The target is a galectin from the frog genus Ranoidea, a member of a family of sugar-binding proteins.

Target sequence: MAADGVVLNHLNLQSGHCVEVKAIIPEGCKGFAINLGKDHKNYLLHFNARFDLHGDTHKIVCNSKEDNAWGVEQRESFFPFQEGSETSICFKYDKDKINVQLSSGENFSFPARFPSDVISFLSLEGIQLKCLTLE

The starting binder is an 85-residue minibinder: SVAKTVDLKVGDIEVVQFEDEDGDAIKVRFEVALNAKGRPKYTIEFMPADEDANPDAKFRFRFYFTFFPDGSVVILAILLAPGEN

Backbone model:
């Protein structure tokens, strides 16, 4: 059982804390996103998995957003996602970066491009949430 | 849209239910426990309303969760129209 869209506000995810997202990628998904930051205009991390979106095919594209302005994209060389399957993605906030761990074994980091004491905002787009863990 | 409130403390399990226009329902389960480091671990899980629920039912809800300093969480559930995001 899963939810089609989720927004969490007023979180207190501090350095050293983790988020685990367990979700179902819908059949026919063109792309999904997981956003972590302060609010909808300020993302420390926009994690965007693109099956067929914005001219990208099977590409993980990460970015930041500051005062509604996108930063410089960071692209990964792997894409361990399949439409219609379940996936699990772990995010660990660690001072100057967010570490991303995929259930398939791949990992990478994304730099924290603006200072933040906490991550207070999380949203999911285009993916169906089964379970969210904050610790 | 429907709003519900839960009060979460370490050791709590809270379950709230939301229904669509057809009477199909989804449960949202909150659990707060201590992790191995002695800090609160929050788990939010989406579940069928009962064992007789249609396992193929698709729930077009957008959920907004707002956490408050007193430990309460307000859940706002908005039913999406077909094709709405």
């Amino acid at each position: 059982m899963a939810a089609d869209g989720v927004v969490l506000n007023h979180l207190n995810l501090q350095s050293g804390h983790c988020v685990e997202v367990k979700a179902i990628i819908p059949e026919g998904c063109k792309g999904f996103a997981i956003n972590l930051g302060k609010d909808h205009k300020n993302y420390l991390l926009h994690f965007n998995a693109r099956f067929d979106l914005h001219g990208d095919t099977h590409k993980i594209v990460c970015n930041s957003k500051e005062d509604n302005a996108w930063g410089v994209e960071q692209r990964e060389s792997f894409f361990p996602f399949q439409e219609g399957s379940e996936t699990s993605i772990c995010f660990k906030y660690d001072k100057d970066k967010i570490n991303v761990q995929l259930s398939s074994g791949e990992n990478f980091s994304f730099p924290a491009r603006f200072p933040s004491d906490v991550i207070s905002f999380l949203s999911l787009e285009g993916i169906q949430l089964k379970c969210l863990t904050l610790e | 849209s429907v709003a519900k409130t839960v009060d979460l403390k370490v050791g709590d399990i809270e379950v709230v239910q939301f229904e669509d226009e057809d009477g199909d329902a989804i449960k949202v389960r909150f659990e707060v426990a201590l992790n191995a480091k002695g800090r609160p671990k929050y788990t939010i899980e989406f579940m069928p309303a009962d064992e007789d629920a249609n396992p193929d039912a698709k729930f077009r809800f957008r959920f907004y969760f707002t956490f408050f300093p007193d430990g309460s969480v307000v859940i706002l559930a908005i039913l999406l129209a077909p094709g709405e995001n």

The site centres on two exposed target strands, Gly5 to Asn9 and Leu129 to Glu135, with nearby residues such as Asp4, His10, Leu11 and His17. At the start, the binder's fifth strand pairs with the first of these through backbone hydrogen bonds, and its fourth strand pairs with the second. All structures and binding effects here come from computation, not measurement.

The first design is Asp50Ser/Phe65Leu. Binder loop residue Asp50 has no steady target contact, while Phe65, on the fifth strand, packs against target Val6 and Leu8 and pairs with the backbone of Val7 and Asn9. In the prediction, the pair seems to help binding, and it becomes the baseline. Leu65 keeps the pairing and the Leu8 contact, Ser50 stays clear of the target, and binder Asp20, Ile26 and Asp52 gain contacts at the target's N-terminus. The smaller leucine may let the strands settle together, though this design cannot separate the two substitutions.

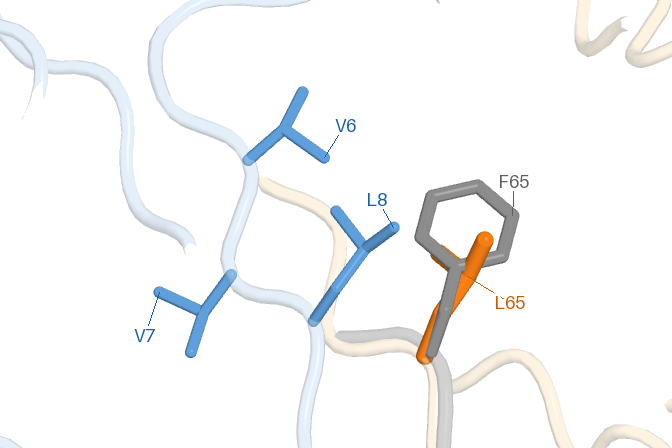
Phe65Leu beside target Val6, Val7 and Leu8, with the old side chain gray, the new one orange and target residues blue. In every panel, a dashed line is a polar contact in that particular model; the discussion ignores those that don't recur across predictions.

Val32Tyr/Leu65Phe changes a third-strand residue with no lasting target contact, along with the leucine resting on target Leu8. Predicted binding goes down sharply. Phe65 reaches Val6 again and Tyr32 finds no partner on the target, while the newly gained N-terminal contacts disappear. Either larger ring could be disturbing the fit.

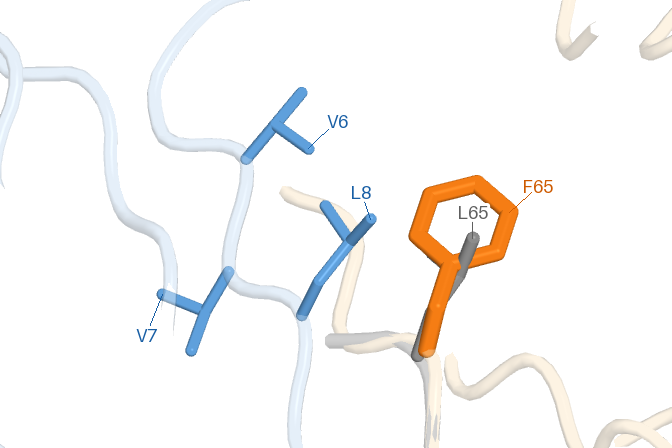
Leu65Phe beside target Val6, Val7 and Leu8.

Asp52Met/Leu65Met replaces a loop aspartate that hydrogen-bonds to the backbone of target Met1, and the same leucine on Leu8. Relative to the baseline, this design is expected to bind worse. Met65 keeps the leucine's contacts, but Met52 cannot make the aspartate's hydrogen bond. The cost may lie there or in methionine's greater flexibility at position 65.

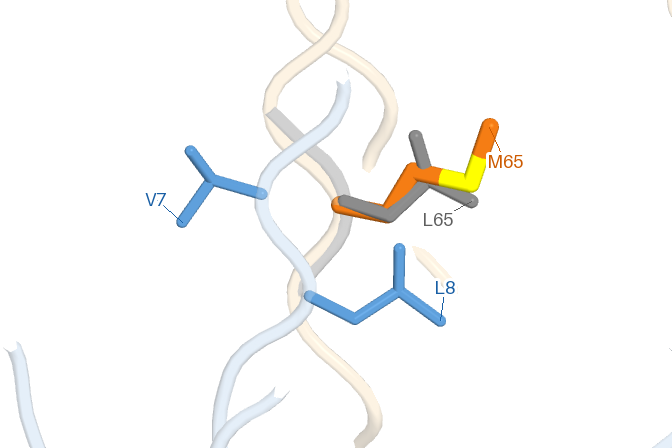
Leu65Met beside target Val7 and Leu8.

Tyr64Phe removes the hydroxyl from a fifth-strand ring lying against target Val7. Our model suggests that it has little effect on recognition, so the baseline stands. Phe64 touches the same valine, which implies that this contact needs no hydroxyl.

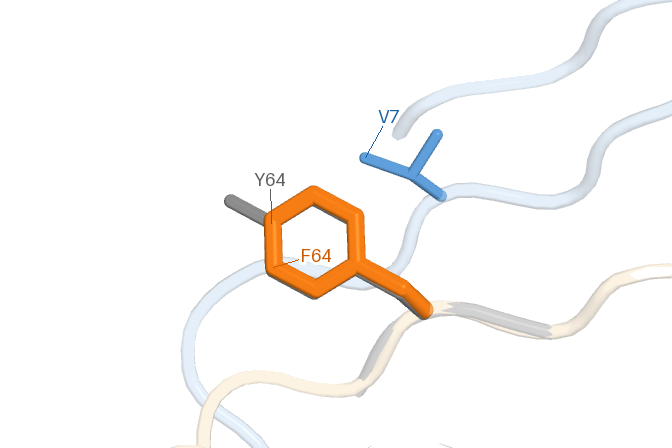
Tyr64Phe beside target Val7.

Ile44Asp alters a fourth-strand residue whose backbone pairs with target Leu132. Once it is introduced, the binder is predicted to become much weaker. The pose shifts, Asp44 only grazes target Leu129 and Lys130, and binder Lys41 leaves Glu135. Aspartate is charged and a poor strand former, so it probably undermines pairing along this hydrophobic edge.

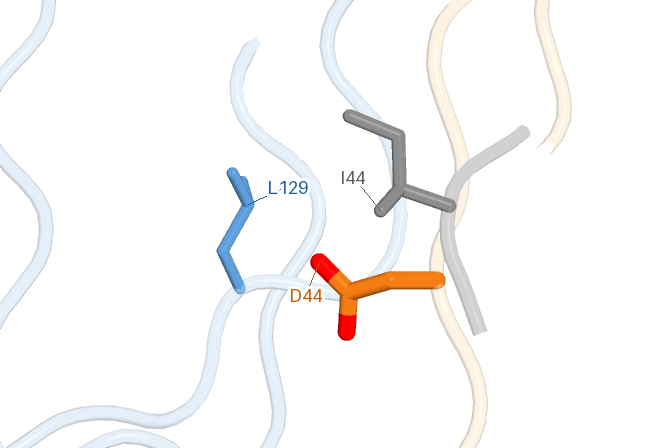
Ile44Asp near target Leu129, with the old binder laid onto the new pose.

Ile26Tyr enlarges a third-strand side chain that sits against target Met1 and Ala2. Applied to this binder, it is predicted to be detrimental. Tyr26 holds no steady contact, binder Asp20 and Asp52 release Met1, and binder Arg60 leaves Asp4. The ring may be too bulky for the target's N-terminus to lie alongside it in this pose.

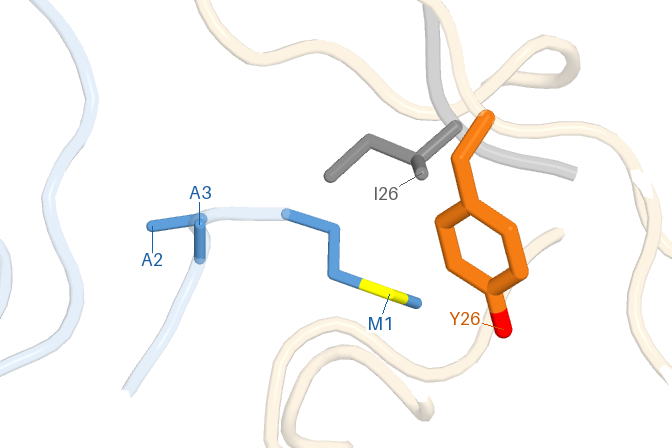
Ile26Tyr near target Met1, Ala2 and Ala3.

Ile44Glu returns to the isoleucine paired with target Leu132. This substitution seems to hurt modelled binding badly. The binder moves so that Glu44 pairs with target Val7 and Asn9 and touches Leu8, on the other strand altogether. Both acidic residues displace the binder, suggesting that negative charge is poorly accommodated opposite Leu132.

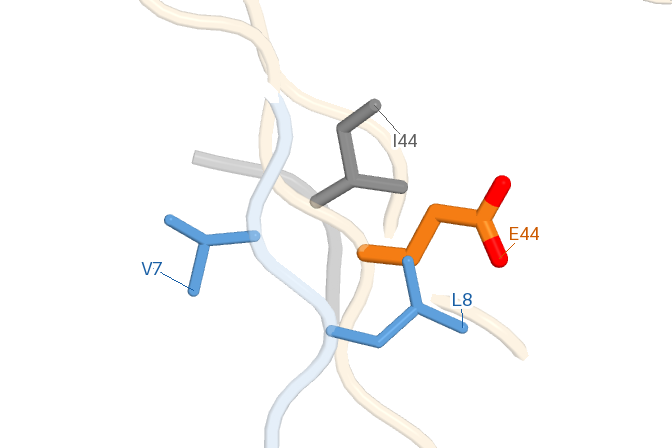
Ile44Glu beside target Val7 and Leu8, with the old binder laid onto the new pose.

Phe46Asp/Phe61Arg replaces two binder rings. Phe46, on the fourth strand, contacts target Ala3, Val6, Leu129 and Lys130 and pairs with the Lys130 backbone. Phe61, on the fifth, touches Met1 and pairs with Ala2 and Asp4. Computed binding falls steeply. Asp46 retains only the backbone link, and Arg61 now bonds with Asp4 and Gly5. Placing charges near a largely nonpolar patch may be costly, but neither substitution can be singled out.

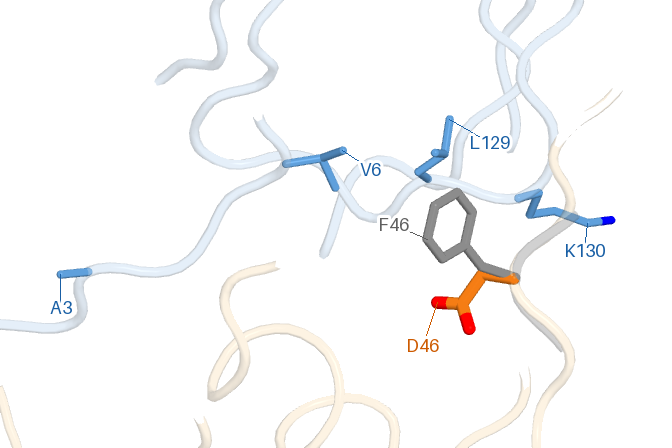
Phe46Asp beside target Ala3, Val6, Leu129 and Lys130.

Leu65Phe is now made alone, at the binder position that contacts target Leu8. Compared with the baseline, it probably binds worse, by the model's estimate. The ring adds a Val6 contact, yet binder Asp20 and Asp52 lose Met1 and Ile26 loses Ala2. This isolates a preference for leucine over phenylalanine, perhaps because the extra bulk changes how the strands sit.

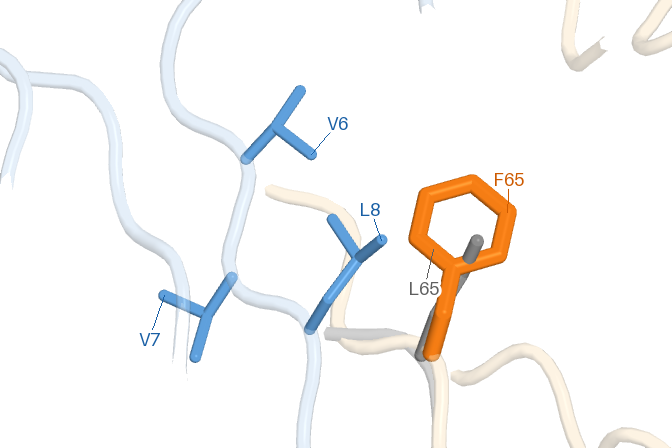
Leu65Phe beside target Val6, Val7 and Leu8.

Asp24Trp/Phe61Ser changes a third-strand aspartate that only brushes target Met1, and the phenylalanine that touches Met1 and pairs with Ala2 and Asp4. Our model suggests that the combination hinders recognition. Trp24 does lie against Met1, and Ser61 hydrogen-bonds with Asp4 and Gly5, but binder Asp20, Ile26 and Asp52 give up N-terminal contacts. The new interactions may not repay the loss of the Phe61 ring, or the tryptophan may crowd its neighbours.

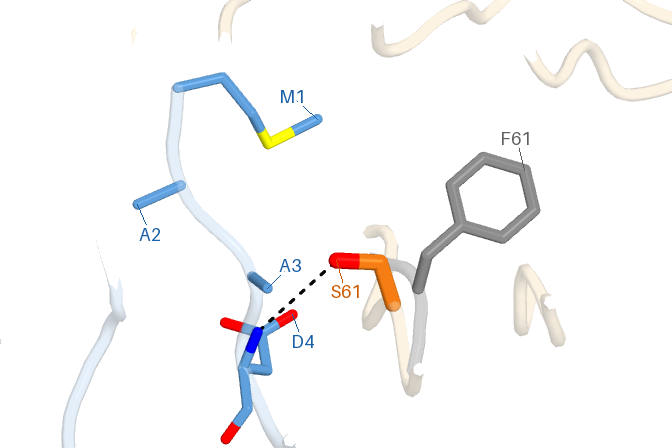
Phe61Ser beside target Met1, Ala2, Ala3 and Asp4.

Phe46Gln puts a neutral amide in place of the ring that contacts target Ala3, Val6, Leu129 and Lys130. With it, the binder is predicted to become tighter, and this design is the new baseline. Gln46 keeps only the backbone bond to Lys130, and the pose shifts. The fifth strand slides by about two residues, so binder Phe61 pairs with Gly5 and Val7, and Phe63 with Val7 and Asn9. Binder Asp20 and Ile26 let go of the N-terminus. Removing the ring may permit a better strand register, without the charge that aspartate brought.

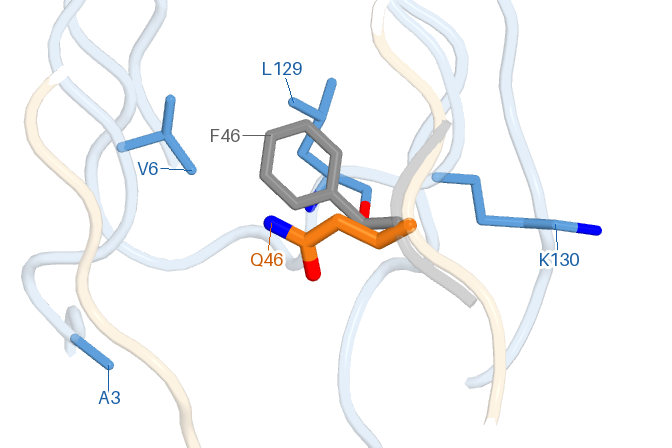
Phe46Gln beside target Ala3, Val6, Leu129 and Lys130.

Phe67Trp enlarges the fifth-strand ring that rests on target Leu11, Asn12 and Leu134. It is predicted to be roughly neutral for binding and is not carried forward. Trp67 keeps those contacts and adds a hydrogen bond to the His10 backbone. There appears to be room for a larger ring, but no clear reward.

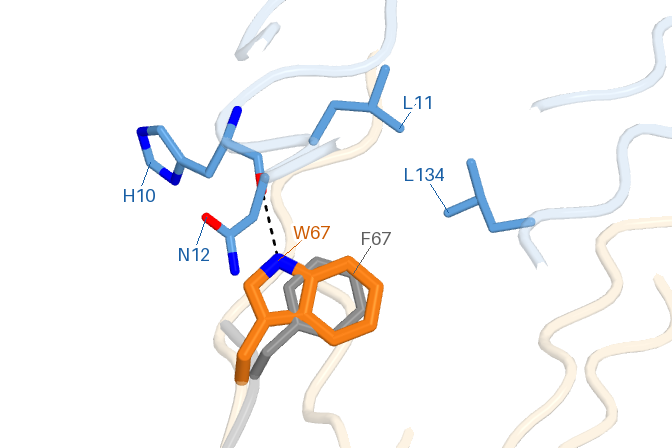
Phe67Trp beside target His10, Leu11, Asn12 and Leu134.

Tyr64Phe comes up again, with the binder's tyrosine now lying against target Asn9. It seems to matter little for predicted binding. Phe64 keeps that contact, so the hydroxyl looks dispensable in either register.

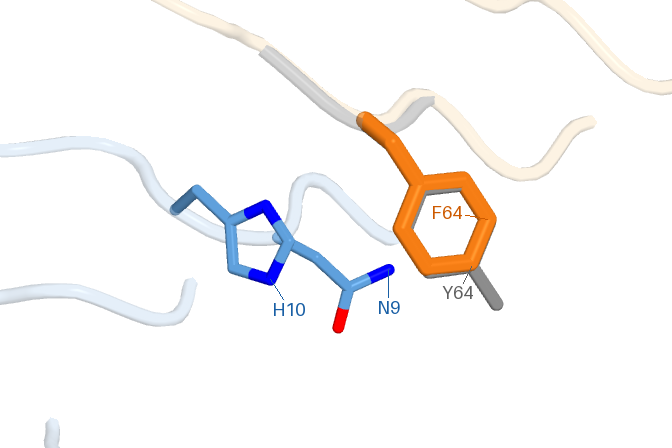
Tyr64Phe near target Asn9 and His10.

Val2Thr/Leu65Phe alters a first-strand residue with no steady target contact, plus the leucine that touches target Leu8 and now pairs with Asn9. Modelled binding drops a long way. Thr2 stays off the target, while Phe65 regains Val6 and pairs with Val7 and Asn9. Binder Phe63 takes over Gly5 from Phe61, and Glu45 loses target Cys131. The ring plausibly pulls the strand back to its earlier register, although Thr2 may contribute.

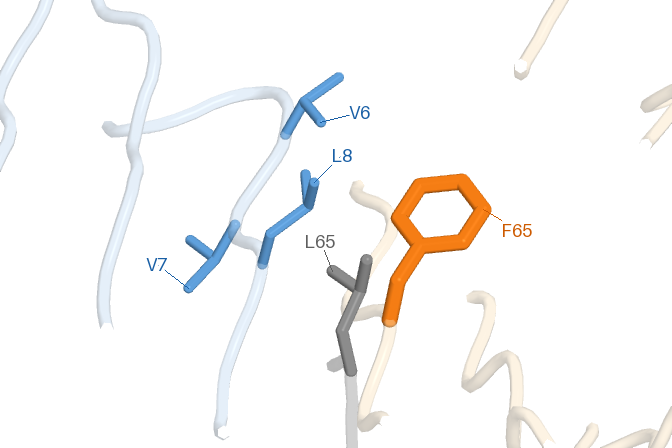
Leu65Phe beside target Val6, Val7 and Leu8, with the old binder laid onto the new pose.

Arg39Asn shortens a fourth-strand side chain that leans on target His17 and hydrogen-bonds to it. Relative to the baseline, it is expected to bind about the same and is not kept. Asn39 no longer reaches the target, while binder Asn35 adds packing against Glu135. The peripheral His17 contact apparently contributes little.

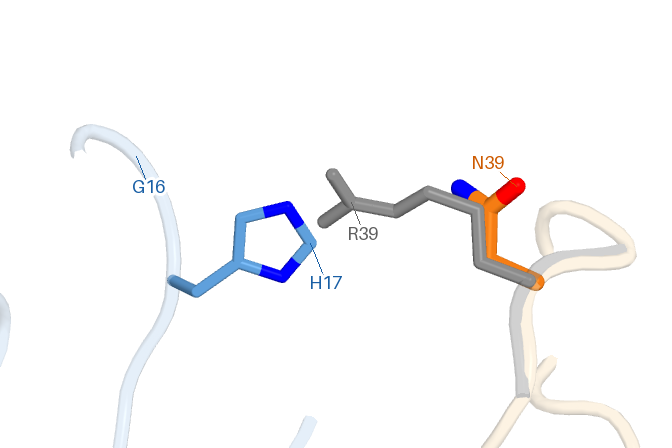
Arg39Asn near target Gly16 and His17.

Thr66Glu changes a fifth-strand residue that has no lasting target contact in this pose. Our model suggests that recognition is essentially unaffected, and the baseline stays. Glu66 makes no steady contact either, which probably explains why its charge is tolerated.

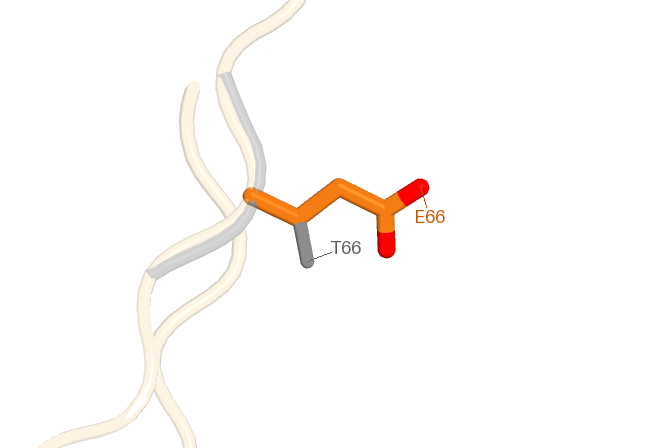
Thr66Glu, with no target residue close enough to be drawn.

Phe63Lys replaces the fifth-strand ring that packs on target Val6 and Leu8 and pairs with Val7 and Asn9. Once it is introduced, the binder becomes far weaker in the prediction. Lys63 forms a salt bridge with target Asp4 and pairs with Gly5 and Val7, as in the earlier register, while binder Phe61 loses its bond to Gly5. An exposed salt bridge seems a poor exchange for hydrophobic cover of Val6 and Leu8.

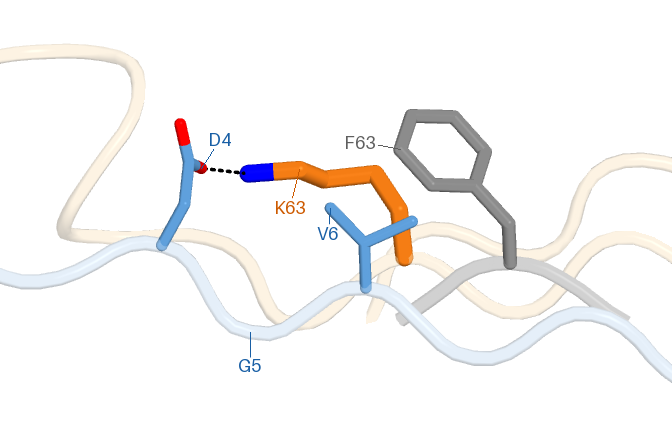
Phe63Lys beside target Asp4, Gly5 and Val6, with the old binder laid onto the new pose.

Phe63Arg/Leu65Ala changes both binder side chains that contact target Leu8, including the ring over Val6. The pair is predicted to be strongly detrimental. Arg63 also turns to Asp4, Ala65 makes only backbone bonds, and the pose shifts, breaking the pairing of binder Tyr42 and Ile44 with target Leu134 and Leu132. Uncovering Leu8 likely unsettles both strands, though the share due to each substitution is unknown.

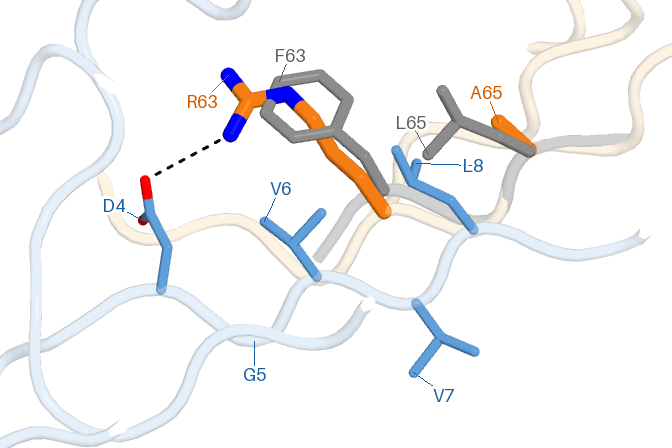
Phe63Arg/Leu65Ala near target Asp4, Gly5, Val6, Val7 and Leu8, with the old binder laid onto the new pose.

The best design overall carries Phe46Gln/Asp50Ser/Phe65Leu. It is predicted to bind far better than the starting binder, and its interface is modelled with confidence.

Final sequence: SVAKTVDLKVGDIEVVQFEDEDGDAIKVRFEVALNAKGRPKYTIEQMPASEDANPDAKFRFRFYLTFFPDGSVVILAILLAPGEN

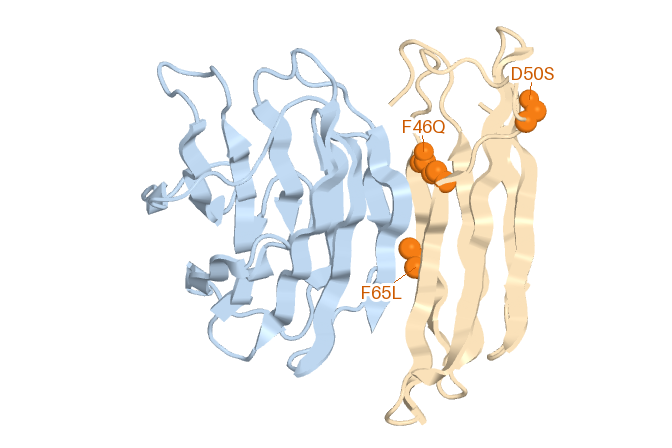
The final complex, with the target pale blue, the binder pale orange and side chains that differ from the start shown as orange spheres.

For this target, the predictions favor a binder that pairs with both exposed strands. Binder positions 42, 44 and 46 bond to the backbone of target Leu134, Leu132 and Lys130, while 61, 63 and 65 run along Gly5, Val7 and Asn9. The preferred side chains are isoleucine over an acid at 44, neutral glutamine over phenylalanine at 46, phenylalanine at 63 to cover target Val6 and Leu8, and leucine at 65 against Leu8. Phenylalanine at 61 is retained, though its replacements were only tried in pairs. Binder positions 64 and 67 accept either aromatic residue tried, and 39 and 66 tolerate the polar changes made. The predictions argue against negative charge at 44, positive charge at 63, a ring at 65 and, at least in the earlier pose, tyrosine at 26. They also caution against trading hydrophobic packing for a salt bridge to target Asp4.